Fitting a minibinder to a bacterial metal-binding protein

The surface covered by this binder had a short helix and loop near the start of the target chain, a central loop rich in hydrophobic residues, and a helix near the far end. Aromatic side chains dotted all three. The target was a metal-binding protein from a Eubacteriaceae bacterium, possibly one domain of it, and the binder was a helical minibinder of 91 residues.

Target sequence: MANYAFFQHTKCEFFPCHSGIKKEQFNCLFCYCPLYLYADCPGKYQMIGNIKDCSDCTWVHEKDNYKKIVKNIKSRY

Starting binder: GKISKRFLRRQLRRLKARVRAFKTAKSPRRRNRIWSDVMKGAAFILALIEDRDDKEARRIKRALKSLLESGNEESTEEQDEITDAFERFLN

Folding the sequences together gives this model.
Amino acid sequence: MANYAFFQHTKCEFFPCHSGIKKEQFNCLFCYCPLYLYADCPGKYQMIGNIKDCSDCTWVHEKDNYKKIVKNIKSRY
Amino acid sequence: GKISKRFLRRQLRRLKARVRAFKTAKSPRRRNRIWSDVMKGAAFILALIEDRDDKEARRIKRALKSLLESGNEESTEEQDEITDAFERFLN
């Protein structure tokens, strides 16, 4: 398991800030999601007016998705 | 898709500024927030250059991975040692 692929900001006031993921699997590395501007990101979101609401997105926070997230970032930048 | 040298340099400069801010912050709460921002910034840059294998990219990735591998460390002393090492790399 790559130690550089996982970070938990446990002293964050809202940790874990999304439901639907076991606490020990919750990855904070991409909390300010690099894919936020992309409508075709693999995550889950709803539009509230012109605001992209990602509060139900678990994909970018799942420990096991690290490599998929990195691949997606590389493809866009 | 390789990012430009200018874009990569800008991202590294932002990360360096965050590391410097961490080392000068006095309050535990502010240090904790900046530490988290450093980890997130390091992860982003590592993702951007993950598939590069030139000499410079390998050096940057090694430094970023070393920083990230210590991300869950809560000891102030160890965090200072880690950030000191990272700053020496970037100077």
């Amino acid at each position: 398991m790559a130690n550089y692929a996982f970070f938990q900001h446990t002293k964050c006031e809202f940790f874990p800030c999304h439901s639907g993921i076991k606490k020990e699997q919750f990855n904070c590395l991409f909390c300010y999601c690099p894919l936020y501007l992309y409508a075709d990101c693999p995550g889950k979101y709803q539009m509230i007016g012109n605001i992209k609401d990602c509060s139900d997105c678990t994909w970018v926070h799942e420990k096991d998705n690290y490599k998929k997230i990195v691949k997606n970032i590389k493809s866009r930048y | 898709g390789k990012i430009s040298k200018r874009f990569l340099r800008r991202q590294l400069r932002r990360l360096k500024a965050r590391v410097r801010a961490f080392k000068t912050a006095k309050s535990p709460r502010r240090r904790n927030r900046i530490w988290s921002d450093v980890m997130k910034g390091a992860a982003f840059i590592l993702a951007l250059i993950e598939d590069r294998d030139d000499k410079e990219a390998r050096r940057i990735k090694r430094a970023l991975k070393s920083l990230l591998e210590s991300g869950n460390e809560e000891s102030t002393e160890e965090q200072d040692e880690i950030t000191d090492a990272f700053e020496r790399f970037l100077n």

The binder's second helix made most of the contacts, running from the target's His9 past Leu29 and Pro34 to Ile73 and Tyr77, while its third helix helped cover the target's Tyr4. All structures and binding effects here were computed and would need experiments to confirm them. Every mutation was made in the binder, and each trial was built on and compared with the running best, initially the starting design.

Trial 1 put threonine in place of Leu46 and serine in place of Asp51, and was predicted to bind much more weakly. Leu46 had rested against the target's Tyr4, and Asp51 against its Lys74. The variant could not be placed reliably, though shorter side chains would plausibly cover less of both.

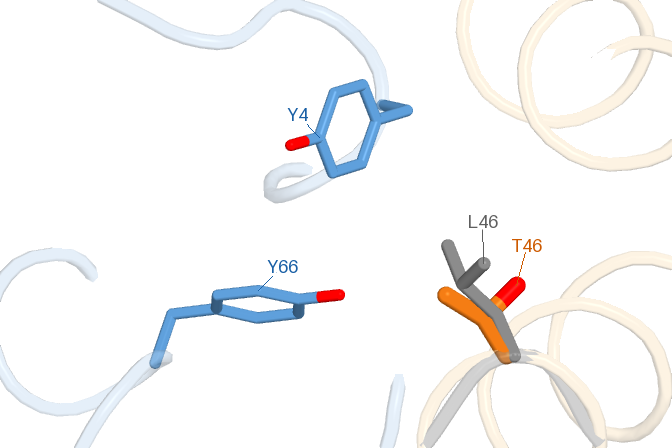
Threonine in place of Leu46, overlaid on the earlier pose near the target's Tyr4 and Tyr66, with the old side chain gray, the new one orange and target residues blue. Only one of the repeated predictions is pictured each time, with dashes for its possible hydrogen bonds; a bond that most other predictions lack is treated as absent in the text.

Trial 2 combined isoleucine in place of Ala43, leucine in place of Phe44, valine in place of Leu48 and glutamine in place of Leu68. It was far less likely to bind, by the model, and had no clear binding position. Ala43 had sat against the target's Leu29 and Phe30, where a branched side chain may not fit. The other mutations reduced hydrophobic bulk facing the target's Pro34, Ile73, Tyr77 and Tyr4.

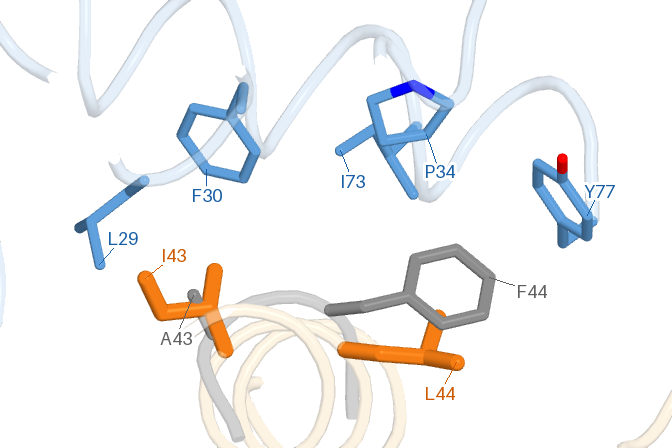
Isoleucine in place of Ala43 and leucine in place of Phe44, overlaid on the earlier pose with the target's Leu29, Phe30, Pro34, Ile73 and Tyr77.

In trial 3, leucine in place of Ile3, methionine in place of Phe44, and arginine in place of both Leu46 and Lys65 were predicted to destabilize the complex greatly. The placement became uncertain. Possible causes included losing the ring that spanned the target's Pro34, Ile73 and Tyr77, and putting a charge where Leu46 had met its Tyr4.

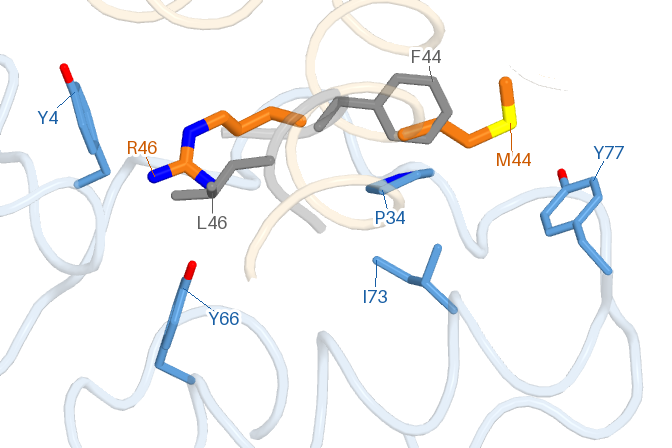
Methionine in place of Phe44 and arginine in place of Leu46, with the target's Tyr4, Pro34, Tyr66, Ile73 and Tyr77.

Trial 4, with valine in place of Phe7 and methionine in place of Leu68, gave a far poorer predicted binder. The binder's Phe7 had leaned on the target's Tyr77, and Leu68 on its Tyr4. Both replacements were still hydrophobic, so size and shape may have mattered, but there was no dependable structure to show how.

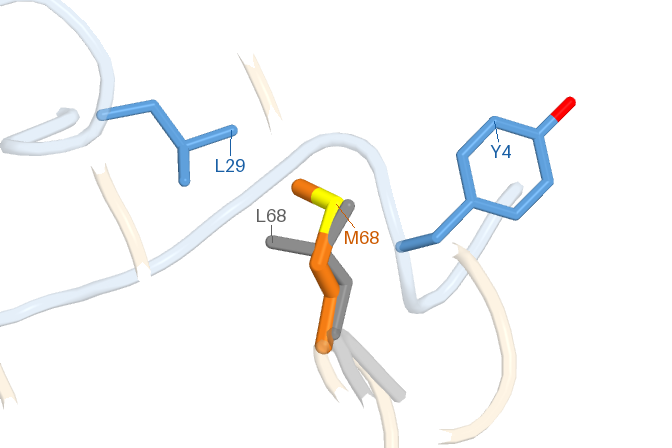
Methionine in place of Leu68, overlaid on the earlier pose beside the target's Tyr4 and Leu29.

Trial 5 introduced histidine in place of Asn32, methionine in place of Ser36, isoleucine in place of Lys40 and phenylalanine in place of Ala43. The set was predicted to be strongly deleterious, and no convincing complex emerged. Asn32 and Ser36 had hydrogen-bonded to the target's His9, while Lys40 and Ala43 lay on its central loop. Extra bulk along this face may have held the helix away.

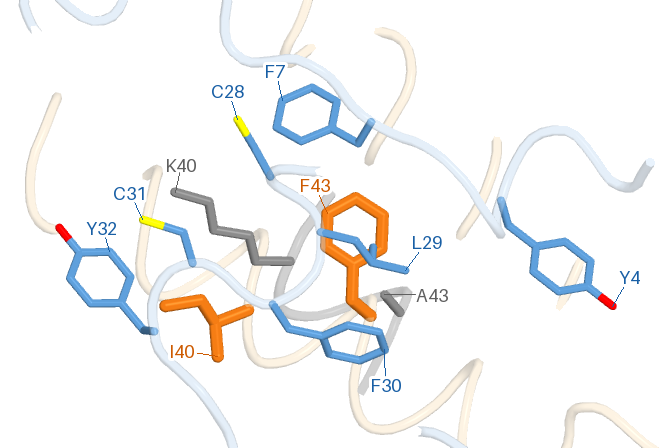
Isoleucine in place of Lys40 and phenylalanine in place of Ala43, with the target's Phe7, Leu29, Phe30, Cys31 and Tyr32.

With valine in place of Asn32, leucine in place of Asp37, alanine in place of Phe44 and phenylalanine in place of Leu48, trial 6 was predicted to bind far more weakly. Its position on the target was unresolved. Valine's side chain could not reproduce Asn32's hydrogen bond to the target's His9, and alanine would leave much of Phe44's space empty.

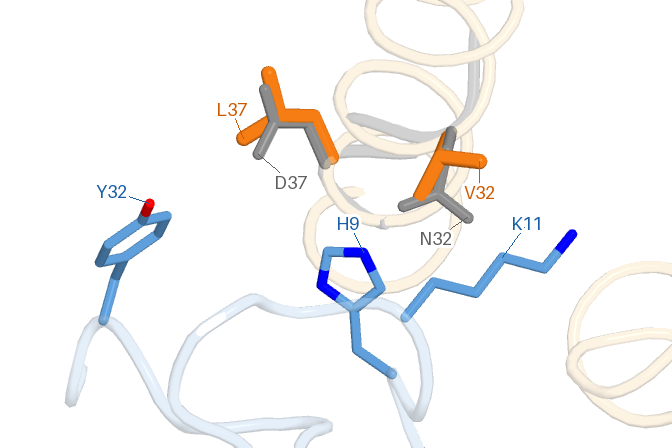
Valine in place of Asn32 and leucine in place of Asp37, overlaid on the earlier pose with the target's His9, Lys11 and Tyr32.

Trial 7 tested leucine in place of Trp35, histidine in place of Asp37, phenylalanine in place of Leu46 and tyrosine in place of Glu50, and was a poorer predicted binder. His37 lay against the target's Tyr32 and Phe46 kept contact with its Tyr4, but Leu35 made no lasting contact. Tyr50 still met the target's Val70 while giving up glutamate's salt bridge to its Lys74, a loss that may have contributed.

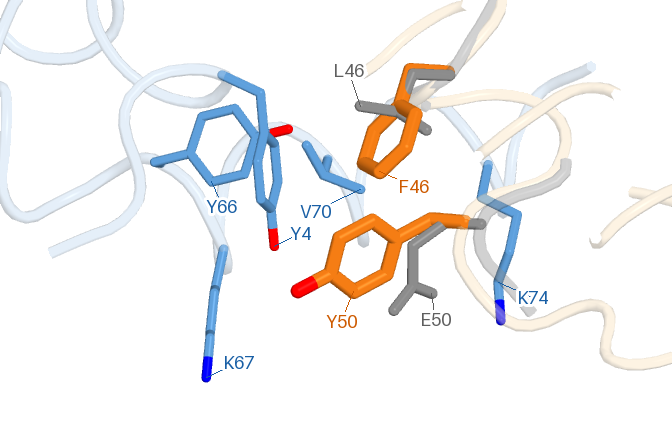
Tyrosine in place of Glu50 and phenylalanine in place of Leu46, with the target's Tyr4, Tyr66, Lys67, Val70 and Lys74.

Asparagine in place of both Ser36 and Glu69, in trial 8, was predicted to be highly deleterious. Ser36 had nestled against the target's Phe7 and His9, and Glu69 against its Asn3 and Tyr4. Asparagine may have been too large at position 36, although the model found no trustworthy arrangement to support that reading.

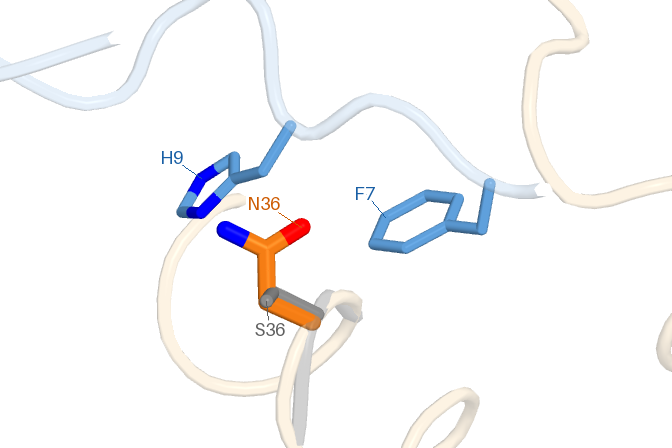
Asparagine in place of Ser36, overlaid on the earlier pose beside the target's Phe7 and His9.

Trial 9 brought serine in place of Gly1, glycine in place of Ser36, serine in place of Glu69 and glutamine in place of Glu74, and was predicted to bind more tightly. Ser1 stayed out of the interface, and Gly36 and Ser69 only brushed the target. However, Gln74 now lay against the target's Lys11 with a backbone hydrogen bond, and the binder's Asn32 gained hydrogen bonds involving the backbone at the target's His9 and Lys11. Removing a side chain at position 36 may have let that loop settle closer. All four mutations were carried forward.

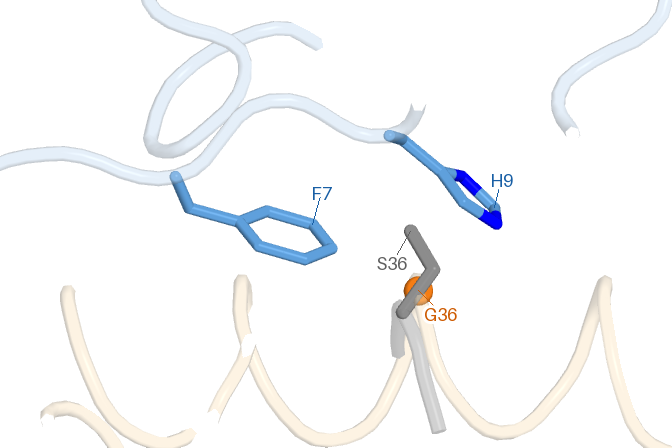
Glycine in place of Ser36, with the target's Phe7 and His9.

In trial 10, serine in place of Lys40 and leucine in place of Ala43 made the design much less likely to bind, by the model. No reliable complex formed. Serine was probably too short to follow lysine across the target's Leu29, Cys31 and Tyr32, while leucine may have crowded the spot where alanine met Leu29.

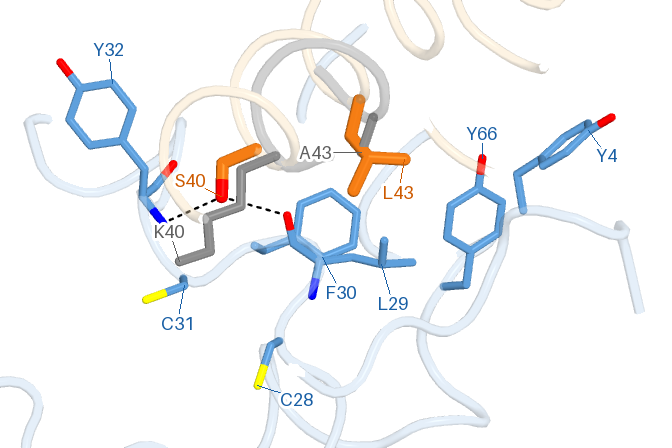
Serine in place of Lys40 and leucine in place of Ala43, with the target's Cys28, Leu29, Phe30, Cys31 and Tyr32.

Trial 11 used glutamine in place of Phe7, phenylalanine in place of both Arg29 and Asn32, and isoleucine in place of Leu48. It was predicted to destabilize the complex severely. Arg29's salt bridge to the target's Glu13 vanished, as did Asn32's hydrogen bonds to its His9 and Lys11, and neither new ring found a lasting partner. Ile48 still reached the target's Tyr77, but Gln7 only grazed it. The binder shifted, perhaps because it had lost its polar anchors.

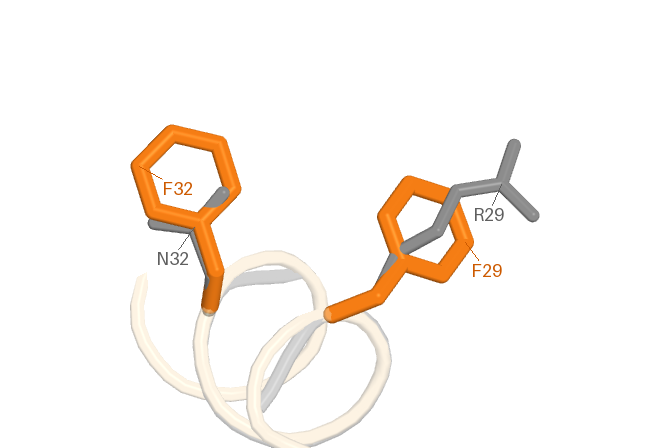
Phenylalanine in place of Asn32 and Arg29, with the old binder overlaid on the new pose and no target residue near enough to draw.

Trial 12 paired aspartate in place of Asn32 with tyrosine in place of Lys40, and gave a better predicted binder. Tyr40 kept lysine's contacts with the target's Leu29, Cys31 and Tyr32 and also reached its Phe7 and Cys28. A broad ring seemed to suit this largely hydrophobic patch. Asp32 retained a backbone hydrogen bond with the target's His9 and contact with its Lys11, but lost asparagine's other hydrogen bonds. Both mutations joined the running best.

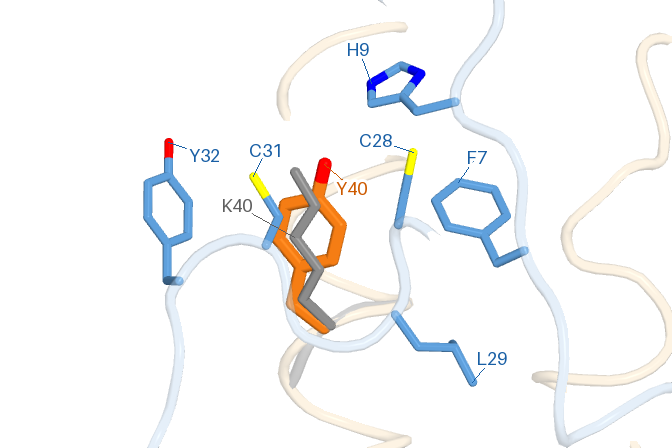
Tyrosine in place of Lys40, with the target's Phe7, His9, Cys28, Leu29, Cys31 and Tyr32.

Trial 13, with glycine in place of Ser1 and lysine in place of Tyr40, was predicted to bind more weakly. Lysine touched the target's Leu29 and Tyr32 but missed its Phe7, Cys28 and Cys31. Since position 1 hardly met the target in either form, the result pointed toward the value of the tyrosine, without fully isolating it.

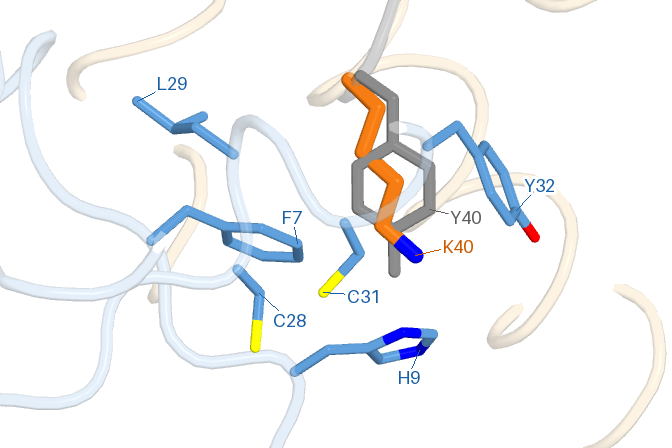
Lysine in place of Tyr40, with the target's Phe7, His9, Cys28, Leu29, Cys31 and Tyr32.

For trial 14, isoleucine in place of Met39, leucine in place of Phe44, and glutamate in place of both Ala47 and Leu48 were predicted to be strongly deleterious. The model could not settle on a placement. Ala47 had faced the target's Val70 and Ile73, and Leu48 its Tyr77, so burying charges there was probably costly.

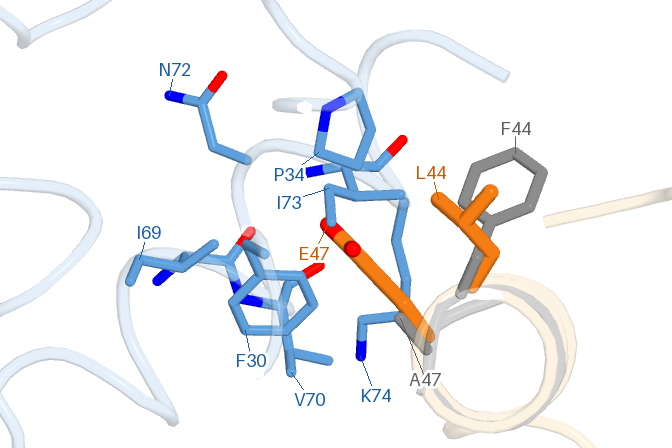
Glutamate in place of Ala47 and leucine in place of Phe44, overlaid on the earlier pose with the target's Phe30, Pro34, Val70, Ile73 and Lys74.

Trial 15 placed tryptophan in place of Gly36 and valine in place of Tyr40, yielding a much poorer predicted binder. Trp36 spread over the target's Phe7, His9, Cys31 and Tyr32, whereas Val40 reached only its Leu29. The binder's Asp32 exchanged its backbone hydrogen bond with the target's His9 for a side-chain one. A ring one helical turn away apparently could not stand in for Tyr40.

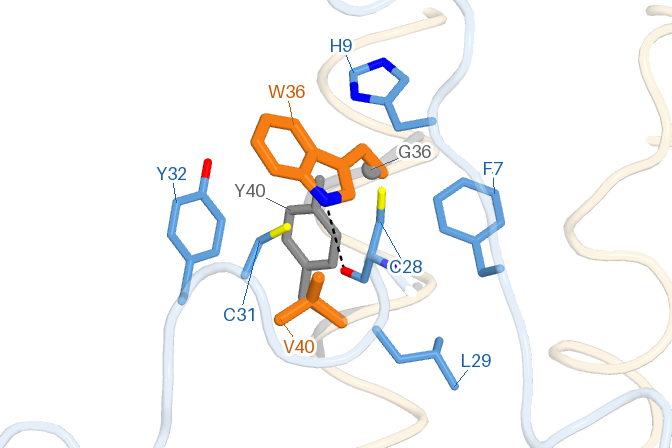
Valine in place of Tyr40 and tryptophan in place of Gly36, with the target's Phe7, His9, Cys28, Leu29, Cys31 and Tyr32.

Trial 16 combined glutamate in place of Arg33, glycine in place of Ala47, tyrosine in place of Leu48 and alanine in place of Ser69, and was predicted to bind far more weakly. Tyr48 added a hydrogen bond to the backbone of the target's Tyr77, but Gly47 lost alanine's snug fit against its Val70 and Ile73. Glycine can also loosen a helix. Nearby, the binder's Glu50 lost its salt bridge to the target's Lys74, and its Ile3 left Tyr77.

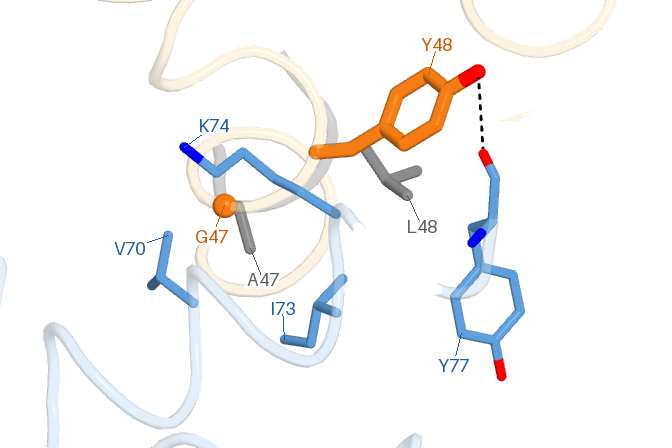
Glycine in place of Ala47 and tyrosine in place of Leu48, with the target's Val70, Ile73, Lys74 and Tyr77.

In trial 17, leucine in place of Ile3 and alanine in place of Gly71 were predicted to be roughly neutral. Leu3 drew back from the target's Tyr77, while Ala71's methyl group met the target's Phe7. These small changes may have offset each other, and neither was kept.

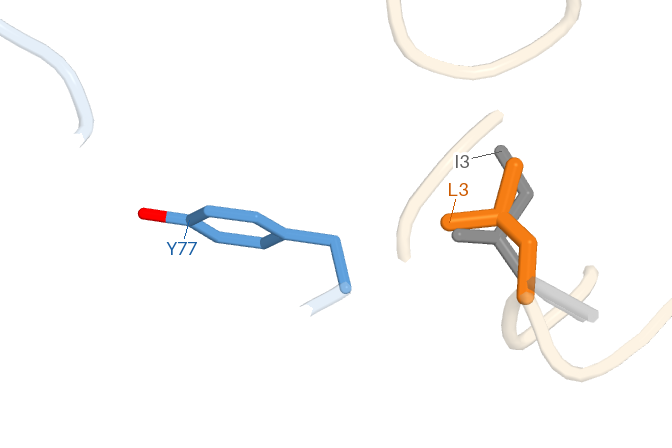
Leucine in place of Ile3, beside the target's Tyr77.

Trial 18 had threonine in place of Tyr40, glutamine in place of Phe44, leucine in place of Asp51 and alanine in place of Gly71. It was less likely to bind, by the model. Leu51 stayed against the target's Lys74 and Ala71 again met its Phe7, but Thr40 reached only its Leu29 and Gln44 only its Pro34. Losing the coverage of both rings was the likeliest explanation.

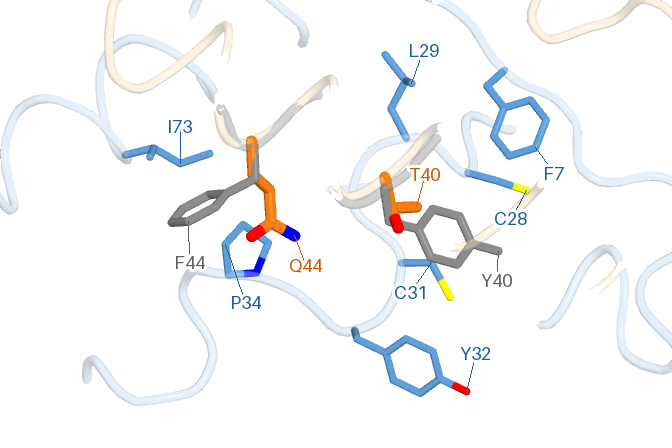
Threonine in place of Tyr40 and glutamine in place of Phe44, with the target's Phe7, Cys28, Leu29, Cys31, Tyr32, Pro34 and Ile73.

The best design overall came from trial 12, a far better predicted binder than the start, with a confidently modelled interface. It carried Ser1, Asp32, Gly36, Tyr40, Ser69 and Gln74.

Final binder: SKISKRFLRRQLRRLKARVRAFKTAKSPRRRDRIWGDVMYGAAFILALIEDRDDKEARRIKRALKSLLSSGNEQSTEEQDEITDAFERFLN

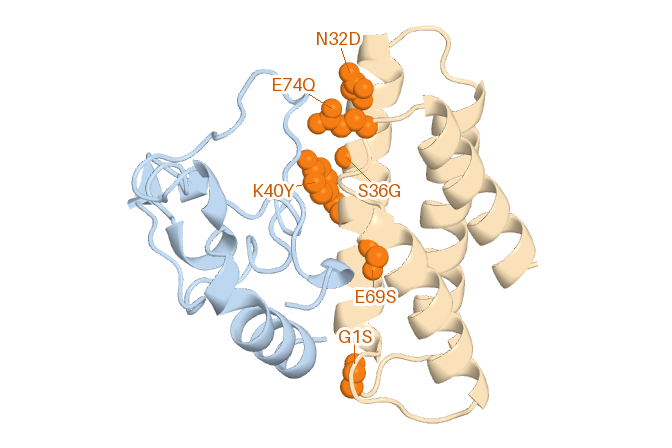
The final complex, with the target pale blue, the binder pale orange and side chains that differ from the start shown as orange spheres.

Because mutations always came in groups, the preference at each position remained an inference. The predictions favored a second helix that alternated rings with small residues: tyrosine at binder position 40 across the target's Phe7 and central loop, phenylalanine at 44 over its Pro34, Ile73 and Tyr77, glycine at 36, and alanine at 43 and 47. Around that core, they favored keeping the binder's Leu46 and Leu68 on the target's Tyr4, and its Phe7 and Leu48 on the target's Tyr77. At the edges, they favored a small polar residue at binder position 32 beside the target's His9 and Lys11, and glutamate at 50 to pair with its Lys74. The changes to avoid, by the same predictions, were added bulk at binder positions 36 and 43, loss of the rings at 40 and 44, and charges facing the hydrophobic surface at 46, 47 and 48.